Side-chain variants of a minibinder against a putative NAD(P)H nitroreductase

The target is a putative NAD(P)H nitroreductase, modelled with this sequence: MPDALDLLKTRRSLKPLEMTGPGPSPAELETILTIGARVPDHGKIVPWRFIVFEGDARAKAGEIFAKVFRAKNVTATPDQVETEKKRFTHAPLVIGVVSKTSKHPKVPPWEQELSAGASAMNIVHAAHALGYVANWLTGWMAFDRDVLNALGLNEDEKIAGFIHIGKSERPTDDRPRPALSDIVTRF

The starting minibinder has 86 residues: SRKRRRIKEILREYLRKAEAAEHAGKVQIAMQALNTALGKQAEEAGDPEALEVAKKLQDLIFELFKDGDATLEEAQRKLREFIKAQ

Predicted complex (target, then binder):
Amino acid sequence: MPDALDLLKTRRSLKPLEMTGPGPSPAELETILTIGARVPDHGKIVPWRFIVFEGDARAKAGEIFAKVFRAKNVTATPDQVETEKKRFTHAPLVIGVVSKTSKHPKVPPWEQELSAGASAMNIVHAAHALGYVANWLTGWMAFDRDVLNALGLNEDEKIAGFIHIGKSERPTDDRPRPALSDIVTRF
Amino acid sequence: SRKRRRIKEILREYLRKAEAAEHAGKVQIAMQALNTALGKQAEEAGDPEALEVAKKLQDLIFELFKDGDATLEEAQRKLREFIKAQ
């Protein structure tokens, strides 16, 4: 278990293609999802939900991606279609974080969407705290309504992110962070 | 020519859609639709130039999005550069 400050100061995303198995155990997955549900939720609306892709479900999602991609990109090569088909199969686990907004007399959709973003980030942190790496991605499949319908989202639901989770055999490279002077104002 | 003017109209239409996108994934959707429109122009009008543009666009889409981490700005910029070169 890494120290929380060390984790928060050093965690870094890894491309799904570079991730290995095994994925989180059932108990670890329950912990990750429980932490994902531990976020500010004004009005106790629960304006998010999770779709778990593990085992064969990852390939089944890929069949949806390939079918829609092929239908809407008629000049795509077989290799290009295969790349989309394999999107969810590189990591042993993918968690879809669904932003599930509703009309509420006191809680605007903006705050509900922020809660979904907080949930997604908590999932990333939980995965790293358990010794995994995570990557919060979207891509075209997060916005294509035919894909979303096939994944069971209704018209008012959006993907906040697909969190890919796996193991890493080596440290990840860091990348530049904004200078604090560029993003901080003292009032 | 009429065919070349049509290709430029198609390119311009989909660039507007991509510039209005608020996510890189939506830029990819616009580029995929552009590719299909160019494919239709190639087939229906017998336009080999539209086919060549479509093939180049396929390569750009693949390179830009194969790793799943393209930024909105990068995707929009690469598409602008691509269209300008046509």

All structures and effects on binding described here are computational predictions, and none has been measured.

The first design carries I29A. In the starting binder, which serves as the reference until a variant outranks it, Ile29 of helix 2 rests against target Trp140, Phe143 and Asp144. The swap is predicted to be damaging. Ala29 only grazes Trp140, and although binder Gln32 and Thr36 pick up contacts with target Trp140 and Lys72, respectively, a methyl group is probably too small to cover this largely aromatic patch.

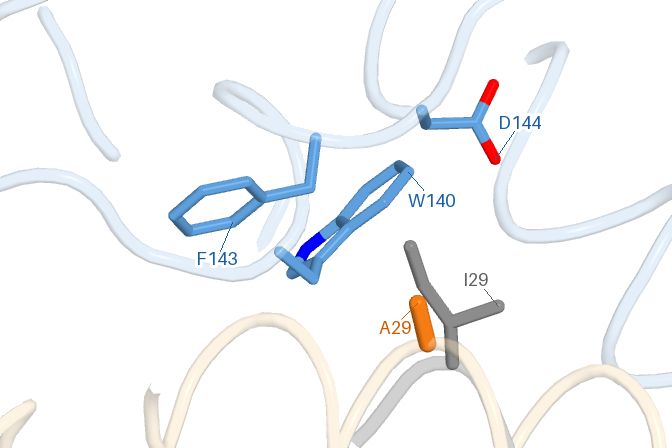
I29A beside target Trp140, Phe143 and Asp144, with the old side chain in gray, the new one in orange and target residues in blue. In every panel, a dashed line is a polar contact in that particular model; the text follows the consensus of the predictions, so the two can differ.

Q58H alters binder helix 3, where Gln58 lies against target Thr75, Ala76 and Gln80, hydrogen bonding to Thr75 and, through its backbone, to Gln80. The design ranks far worse than the reference. It cannot be placed reliably on the target, so its contacts are unknown. A rigid imidazole may be unable to put its polar atoms where the flexible glutamine does.

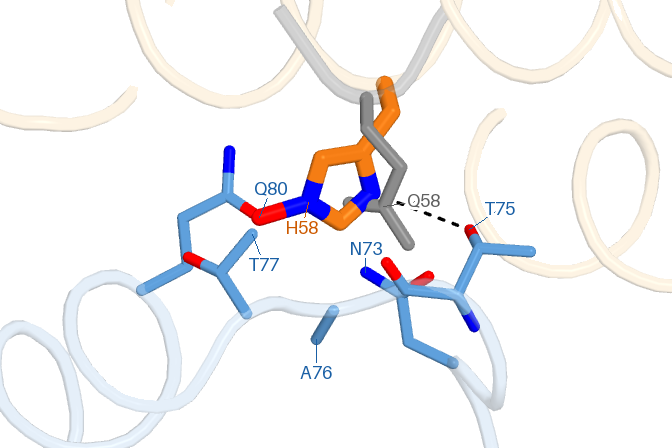
Q58H with target Asn73, Thr75, Ala76 and Gln80.

G25M/Q32M/G68S changes two positions in binder helix 2 and one in a loop. Gly25 lightly touches target Gly139, Trp140 and Phe143, Gln32 sits against target Phe69 and Asn73, and Gly68 skims target Arg87 and Leu137. This design is expected to be a weaker binder. Met25 settles on Gly139 and Phe143, Met32 shifts to target Lys72 and Trp140, and Ser68 finds no lasting partner. Binder Lys26, Gln58 and Phe65 each lose an interaction, suggesting that added bulk disturbs the fit, though no single swap can be blamed.

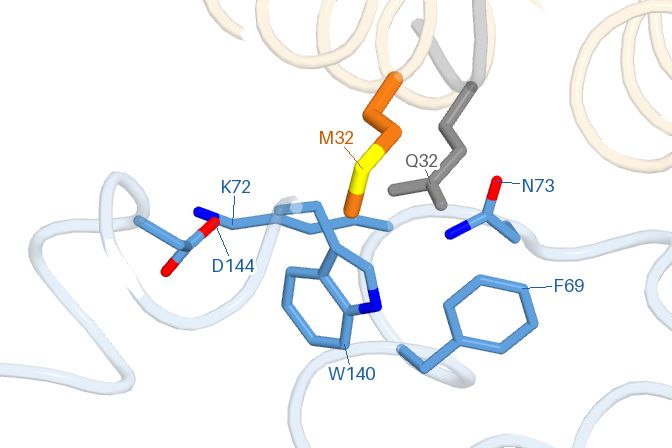
Q32M with target Phe69, Lys72, Asn73 and Trp140.

Q58F replaces the binder glutamine that contacts target Thr75, Ala76 and Gln80 with a nonpolar ring. It is predicted to be strongly deleterious, and no dependable bound arrangement emerges. A phenylalanine side chain cannot preserve the hydrogen bond to Thr75, and the histidine result also suggests that rings fit poorly here.

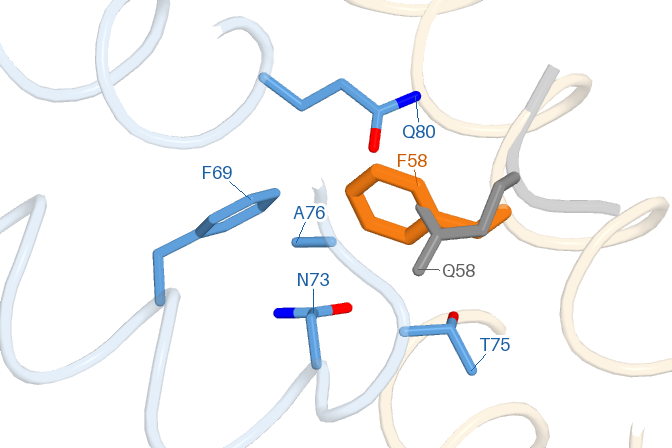
Q58F with target Phe69, Asn73, Thr75 and Gln80.

G25V adds a branched side chain where binder Gly25 brushes target Gly139, Trp140 and Phe143. The design ranks worse. Val25 contacts Phe143, and binder Asp59 gains a hydrogen bond to target Gln80, but binder Lys26 leaves Phe143 and binder Ile29 leaves target Trp140 and Asp144. The new contact appears to come at the expense of its neighbours.

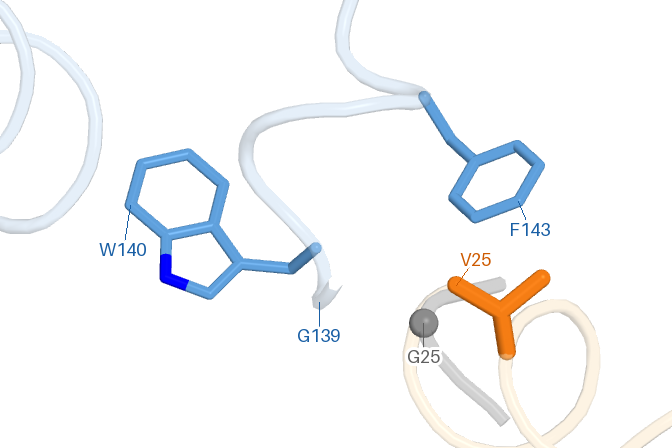
G25V with target Gly139, Trp140 and Phe143.

Q32L removes the amide of binder Gln32, which lies against target Phe69 and Asn73. The swap is predicted to be harmful. Leu32 keeps both partners and adds target Trp140, whose backbone also gains a hydrogen bond with binder Gln28. These contacts do not explain the decline, although a polar side chain may simply be a better neighbour for Asn73.

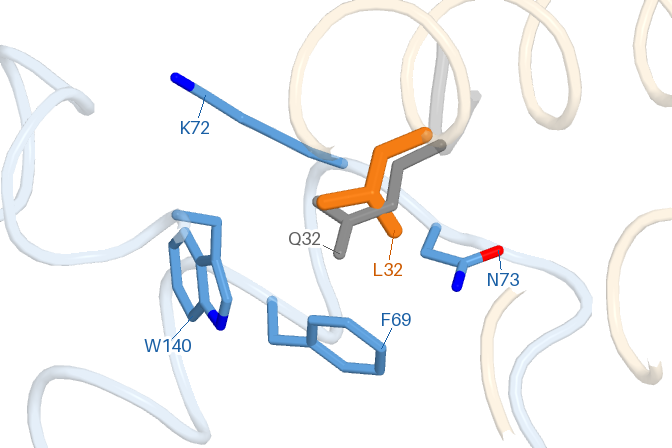
Q32L with target Phe69, Asn73 and Trp140.

In Q28L, leucine replaces the glutamine of binder helix 2 that leans on target Trp140. A much weaker binder is expected. The prediction settles on no trustworthy complex, leaving the cause unclear, but a nearby tryptophan is evidently not enough to make leucine suitable.

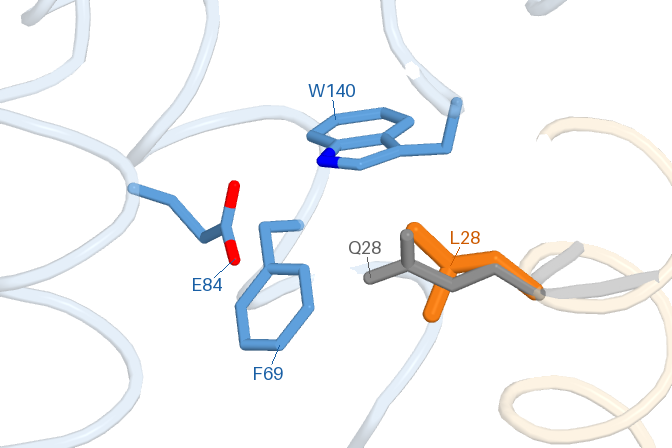
Q28L laid onto the earlier design's pose, with target Phe69, Glu84 and Trp140.

I29S puts a small polar residue where binder Ile29 meets target Trp140, Phe143 and Asp144. The design ranks far worse, and its position on the target is uncertain. Together with the alanine result, this suggests that the aromatic patch needs nonpolar bulk, and that a hydroxyl compounds the loss of size.

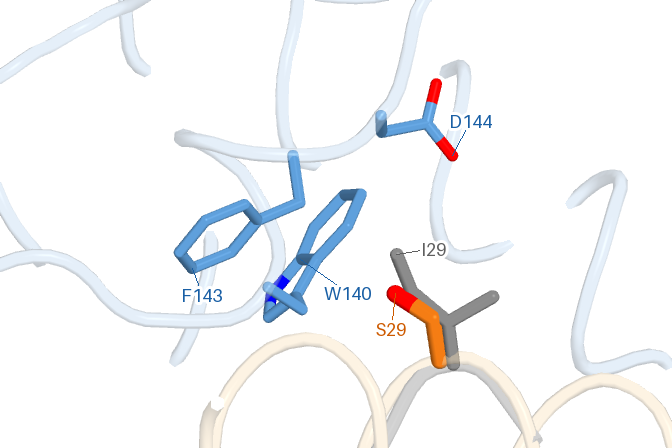
I29S with target Trp140, Phe143 and Asp144.

N35T/Q58R/D69S involves binder Asn35 in helix 2, which hydrogen bonds to target Thr75, binder Gln58, which contacts target Thr75, Ala76 and Gln80, and the binder loop residue Asp69, which just reaches target Lys15. The combination is predicted to be neutral, and the reference is unchanged. Thr35 only grazes Thr75, and Ser69 has no stable contact. Arg58 bonds to the Thr75 backbone, lies along target Thr75, Thr77 and Gln80, and keeps its own backbone bond to Gln80. A flexible polar chain may fit where rings do not, although the swaps could be offsetting one another.

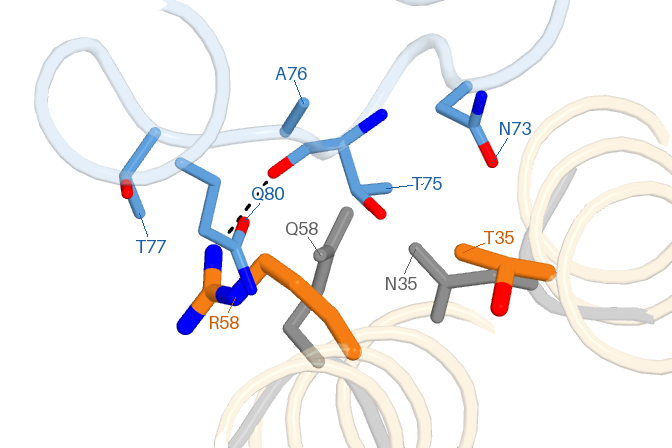
Q58R and N35T with target Asn73, Thr75, Thr77 and Gln80.

N35Q adds one methylene to the binder side chain that hydrogen bonds to target Thr75. The swap is predicted to be highly advantageous, and this design becomes the reference. Gln35 retains that bond, rests against and bonds to target Asn73, and reaches the backbone of target Val74 and Thr75. Binder Gln58 also gains a side-chain hydrogen bond to target Gln80. The extra length probably brings the amide within range of polar groups along this target loop.

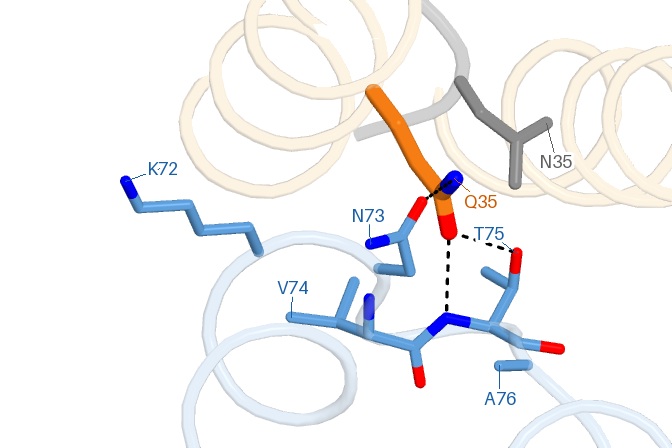
N35Q with target Asn73, Val74 and Thr75.

Q28D places a shorter, negatively charged side chain where binder Gln28 meets target Trp140. It ranks far worse than the new reference and yields no credible binding geometry. A carboxylate may be poorly accommodated beside the indole in this sequence background, but there are no contacts to confirm that.

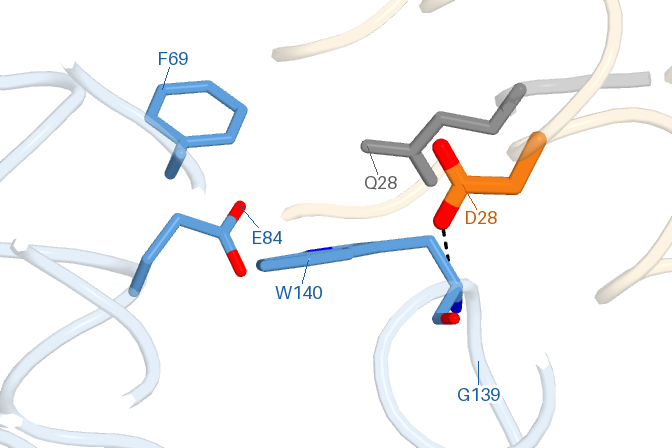
Q28D with target Phe69, Glu84, Gly139 and Trp140.

Q28M/Q35S/K66Y changes binder Gln28 beside target Trp140, binder Gln35 along target Asn73 to Thr75, and the binder loop residue Lys66, whose backbone bonds to target Arg87. The set is predicted to be severely damaging, with no reliable placement on the target. Serine is probably too short to maintain the bonds made by Gln35, but the three effects cannot be separated.

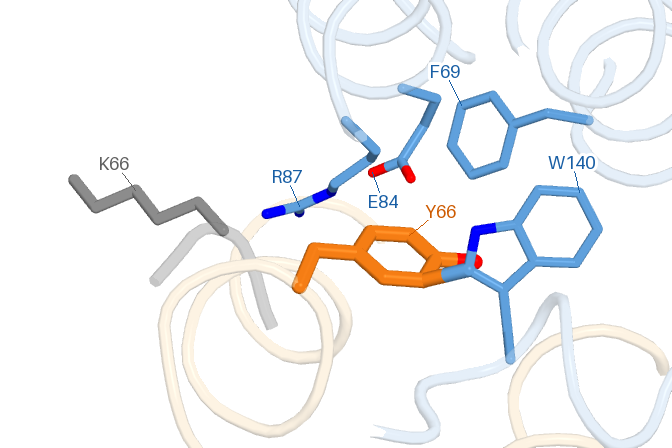
K66Y with target Phe69, Glu84, Arg87 and Trp140.

A33G removes a methyl group from binder helix 2, at a position with no persistent target contact. The design ranks better and is carried forward as the reference. Gly33 likewise has no steady partner, while binder Gln58 shifts its packing from target Gln80 to Asn73. Glycine usually destabilizes a helix, and direct contacts do not explain the gain; a small adjustment in how the helices sit is one possibility.

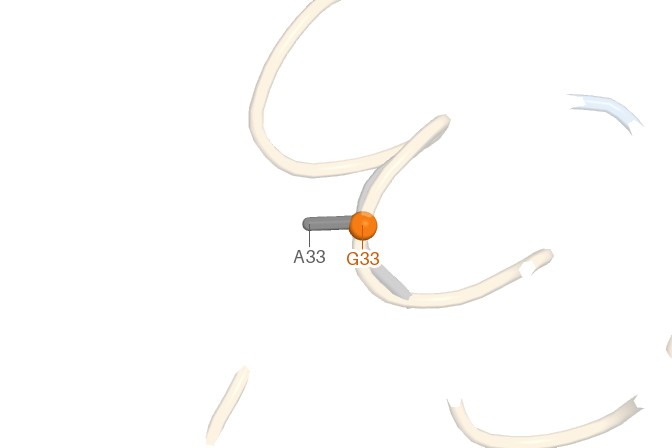
A33G, with no target residue near enough to be drawn.

I29M/Q35R/K55R alters binder Ile29 on the target's Trp140 and Phe143 patch, binder Gln35 along target Asn73 to Thr75, and Lys55 of binder helix 3, which rests on Thr75. This design is expected to be a far weaker binder. No well-defined complex is obtained. Loss of the Gln35 amide or of isoleucine's branched shape could be responsible, but neither is tested alone here.

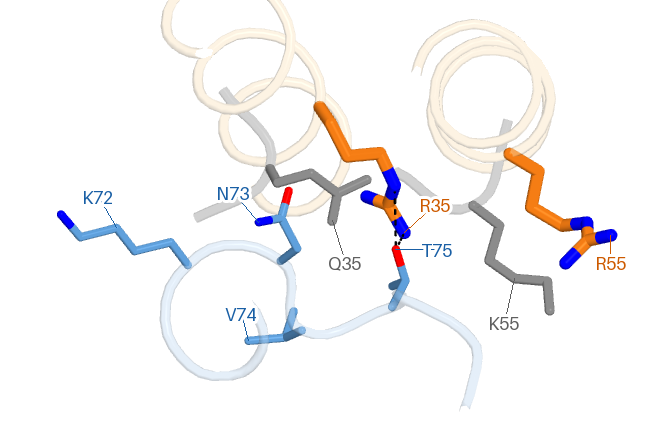
Q35R and K55R with target Lys72, Asn73, Val74 and Thr75.

Q28D is next made in the reference containing Gly33, where binder Gln28 still contacts target Trp140. The swap is predicted to be very harmful. Asp28 remains against Trp140 and binder Gln32 gains a hydrogen bond to target Asn73, but binder Gln35 loses its bond to the backbone of target Thr75. These modest changes do not readily account for so large a drop.

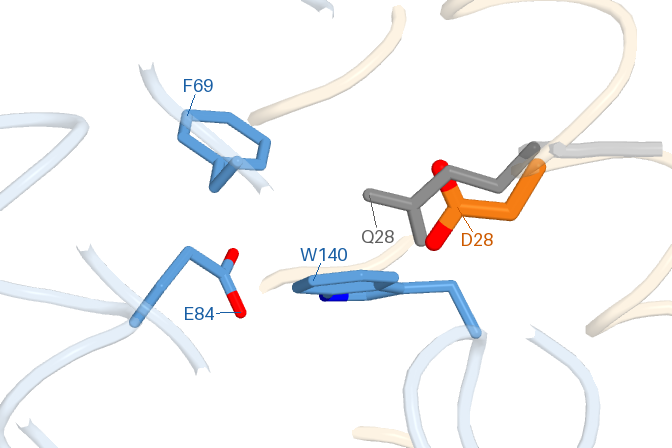
Q28D with target Phe69, Glu84 and Trp140.

A24P/Q28D/F62H combines the same swap beside target Trp140 with changes at binder Ala24, which begins helix 2 and has no regular target contact, and binder Phe62, which lies in helix 3 against target Gln80 and Thr83. The combination is predicted to be beneficial, and all three swaps enter the reference. Asp28 and His62 keep their predecessors' partners, and Pro24 gains none. Binder Gln32 and Gln58 now bond to target Asn73, and the backbones of binder Thr36 and target Lys72 link up, while binder Gln35 loses its bonds to the target backbone. Since Q28D alone ranks far worse, one or both companions presumably compensate: proline may steady the start of the helix, and histidine may suit its polar neighbours better than phenylalanine.

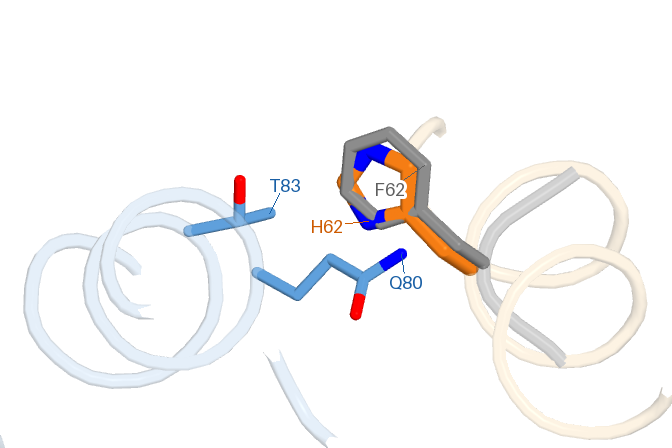
F62H with target Gln80 and Thr83.

Q35T/G39K/K55S changes three binder residues facing one target loop. Gln35 contacts target Asn73 and bonds to target Thr75, Gly39 of helix 2 skims target Val74, and Lys55 lies against Thr75. The design ranks far worse. Thr35 bonds instead to Asn73 and the backbone of target Lys72, Lys39 meets Val74, and Ser55 hardly reaches Thr75. Binder Gln58 loses its bonds to Asn73 and Thr75, and binder Thr36 its backbone link to Lys72. A loosened hold around Thr75 is a plausible joint cause.

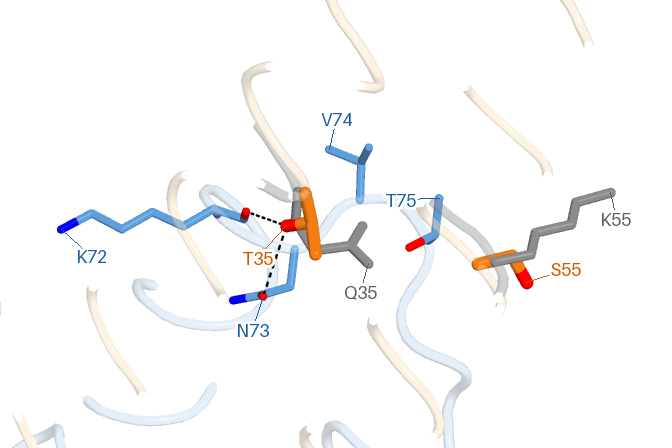
Q35T and K55S with target Lys72, Asn73, Val74 and Thr75.

G25A/D28E/K55Q modifies binder Gly25 at the edge of the target's aromatic patch, binder Asp28 on target Trp140, and binder Lys55 on target Thr75. Together the swaps are predicted to be strongly deleterious. Ala25 contacts target Gly139 and Phe143, Gln55 stays on Thr75, and Glu28 keeps Trp140 but approaches the negative charge of target Glu84. Binder Ile29, Gln32 and Thr36 each lose an interaction. Charge repulsion and crowding at position 25 may both contribute.

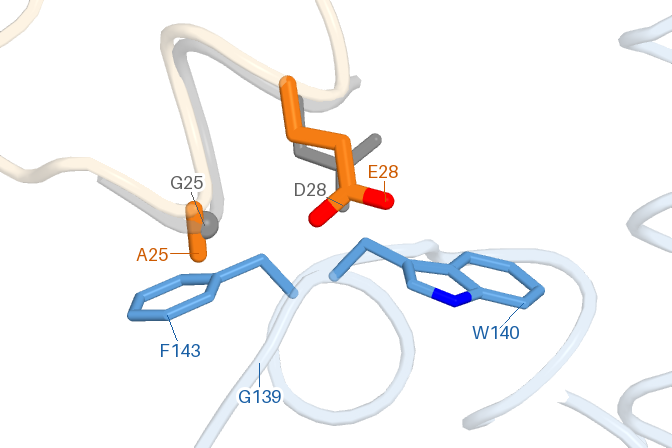
G25A and D28E with target Gly139, Trp140 and Phe143.

The best design overall is A24P/Q28D/A33G/N35Q/F62H, which ranks far better than the start and has a confidently predicted interface. Its sequence is: SRKRRRIKEILREYLRKAEAAEHPGKVDIAMQGLQTALGKQAEEAGDPEALEVAKKLQDLIHELFKDGDATLEEAQRKLREFIKAQ

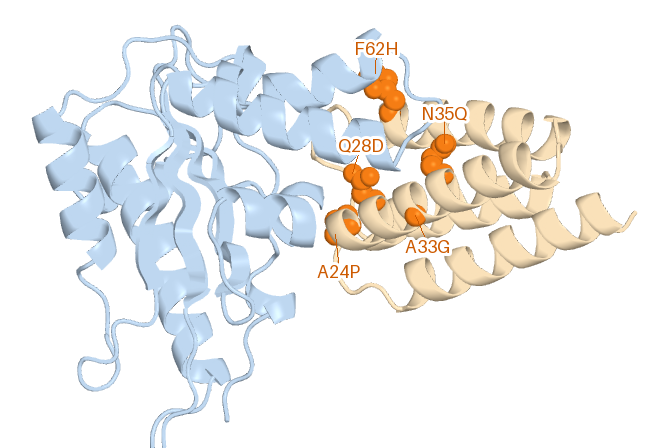
The whole final complex, with the target in pale blue, the binder in pale orange and side chains that differ from the start as orange spheres.

The predictions favor a binder that meets the target's Lys72 to Ala76 stretch with flexible hydrogen-bonding side chains. Glutamine at binder position 35 gives the clearest single gain, supported by binder Gln32, Thr36, Lys55 and Gln58. Arginine at 58 appears tolerated in one combination, whereas histidine and phenylalanine are strongly disfavored. Nearby, binder Asp59 and His62 meet target Gln80, and the backbones of binder Phe65 and Lys66 bond to target Arg87.

At target Trp140 and Phe143, the predictions favor the nonpolar bulk of binder Ile29, flanked by binder His23 and Lys26, with glycine left at 25. Binder position 28 depends on context, and aspartate is favored there only in the company of Pro24 and His62. Binder Gly33 seems to help indirectly. The changes to avoid, judging partly from combined swaps, are small residues at 29, added bulk at 25, nonpolar replacements at 28 or 32, a shorter side chain at 35, and an acidic side chain long enough to approach target Glu84.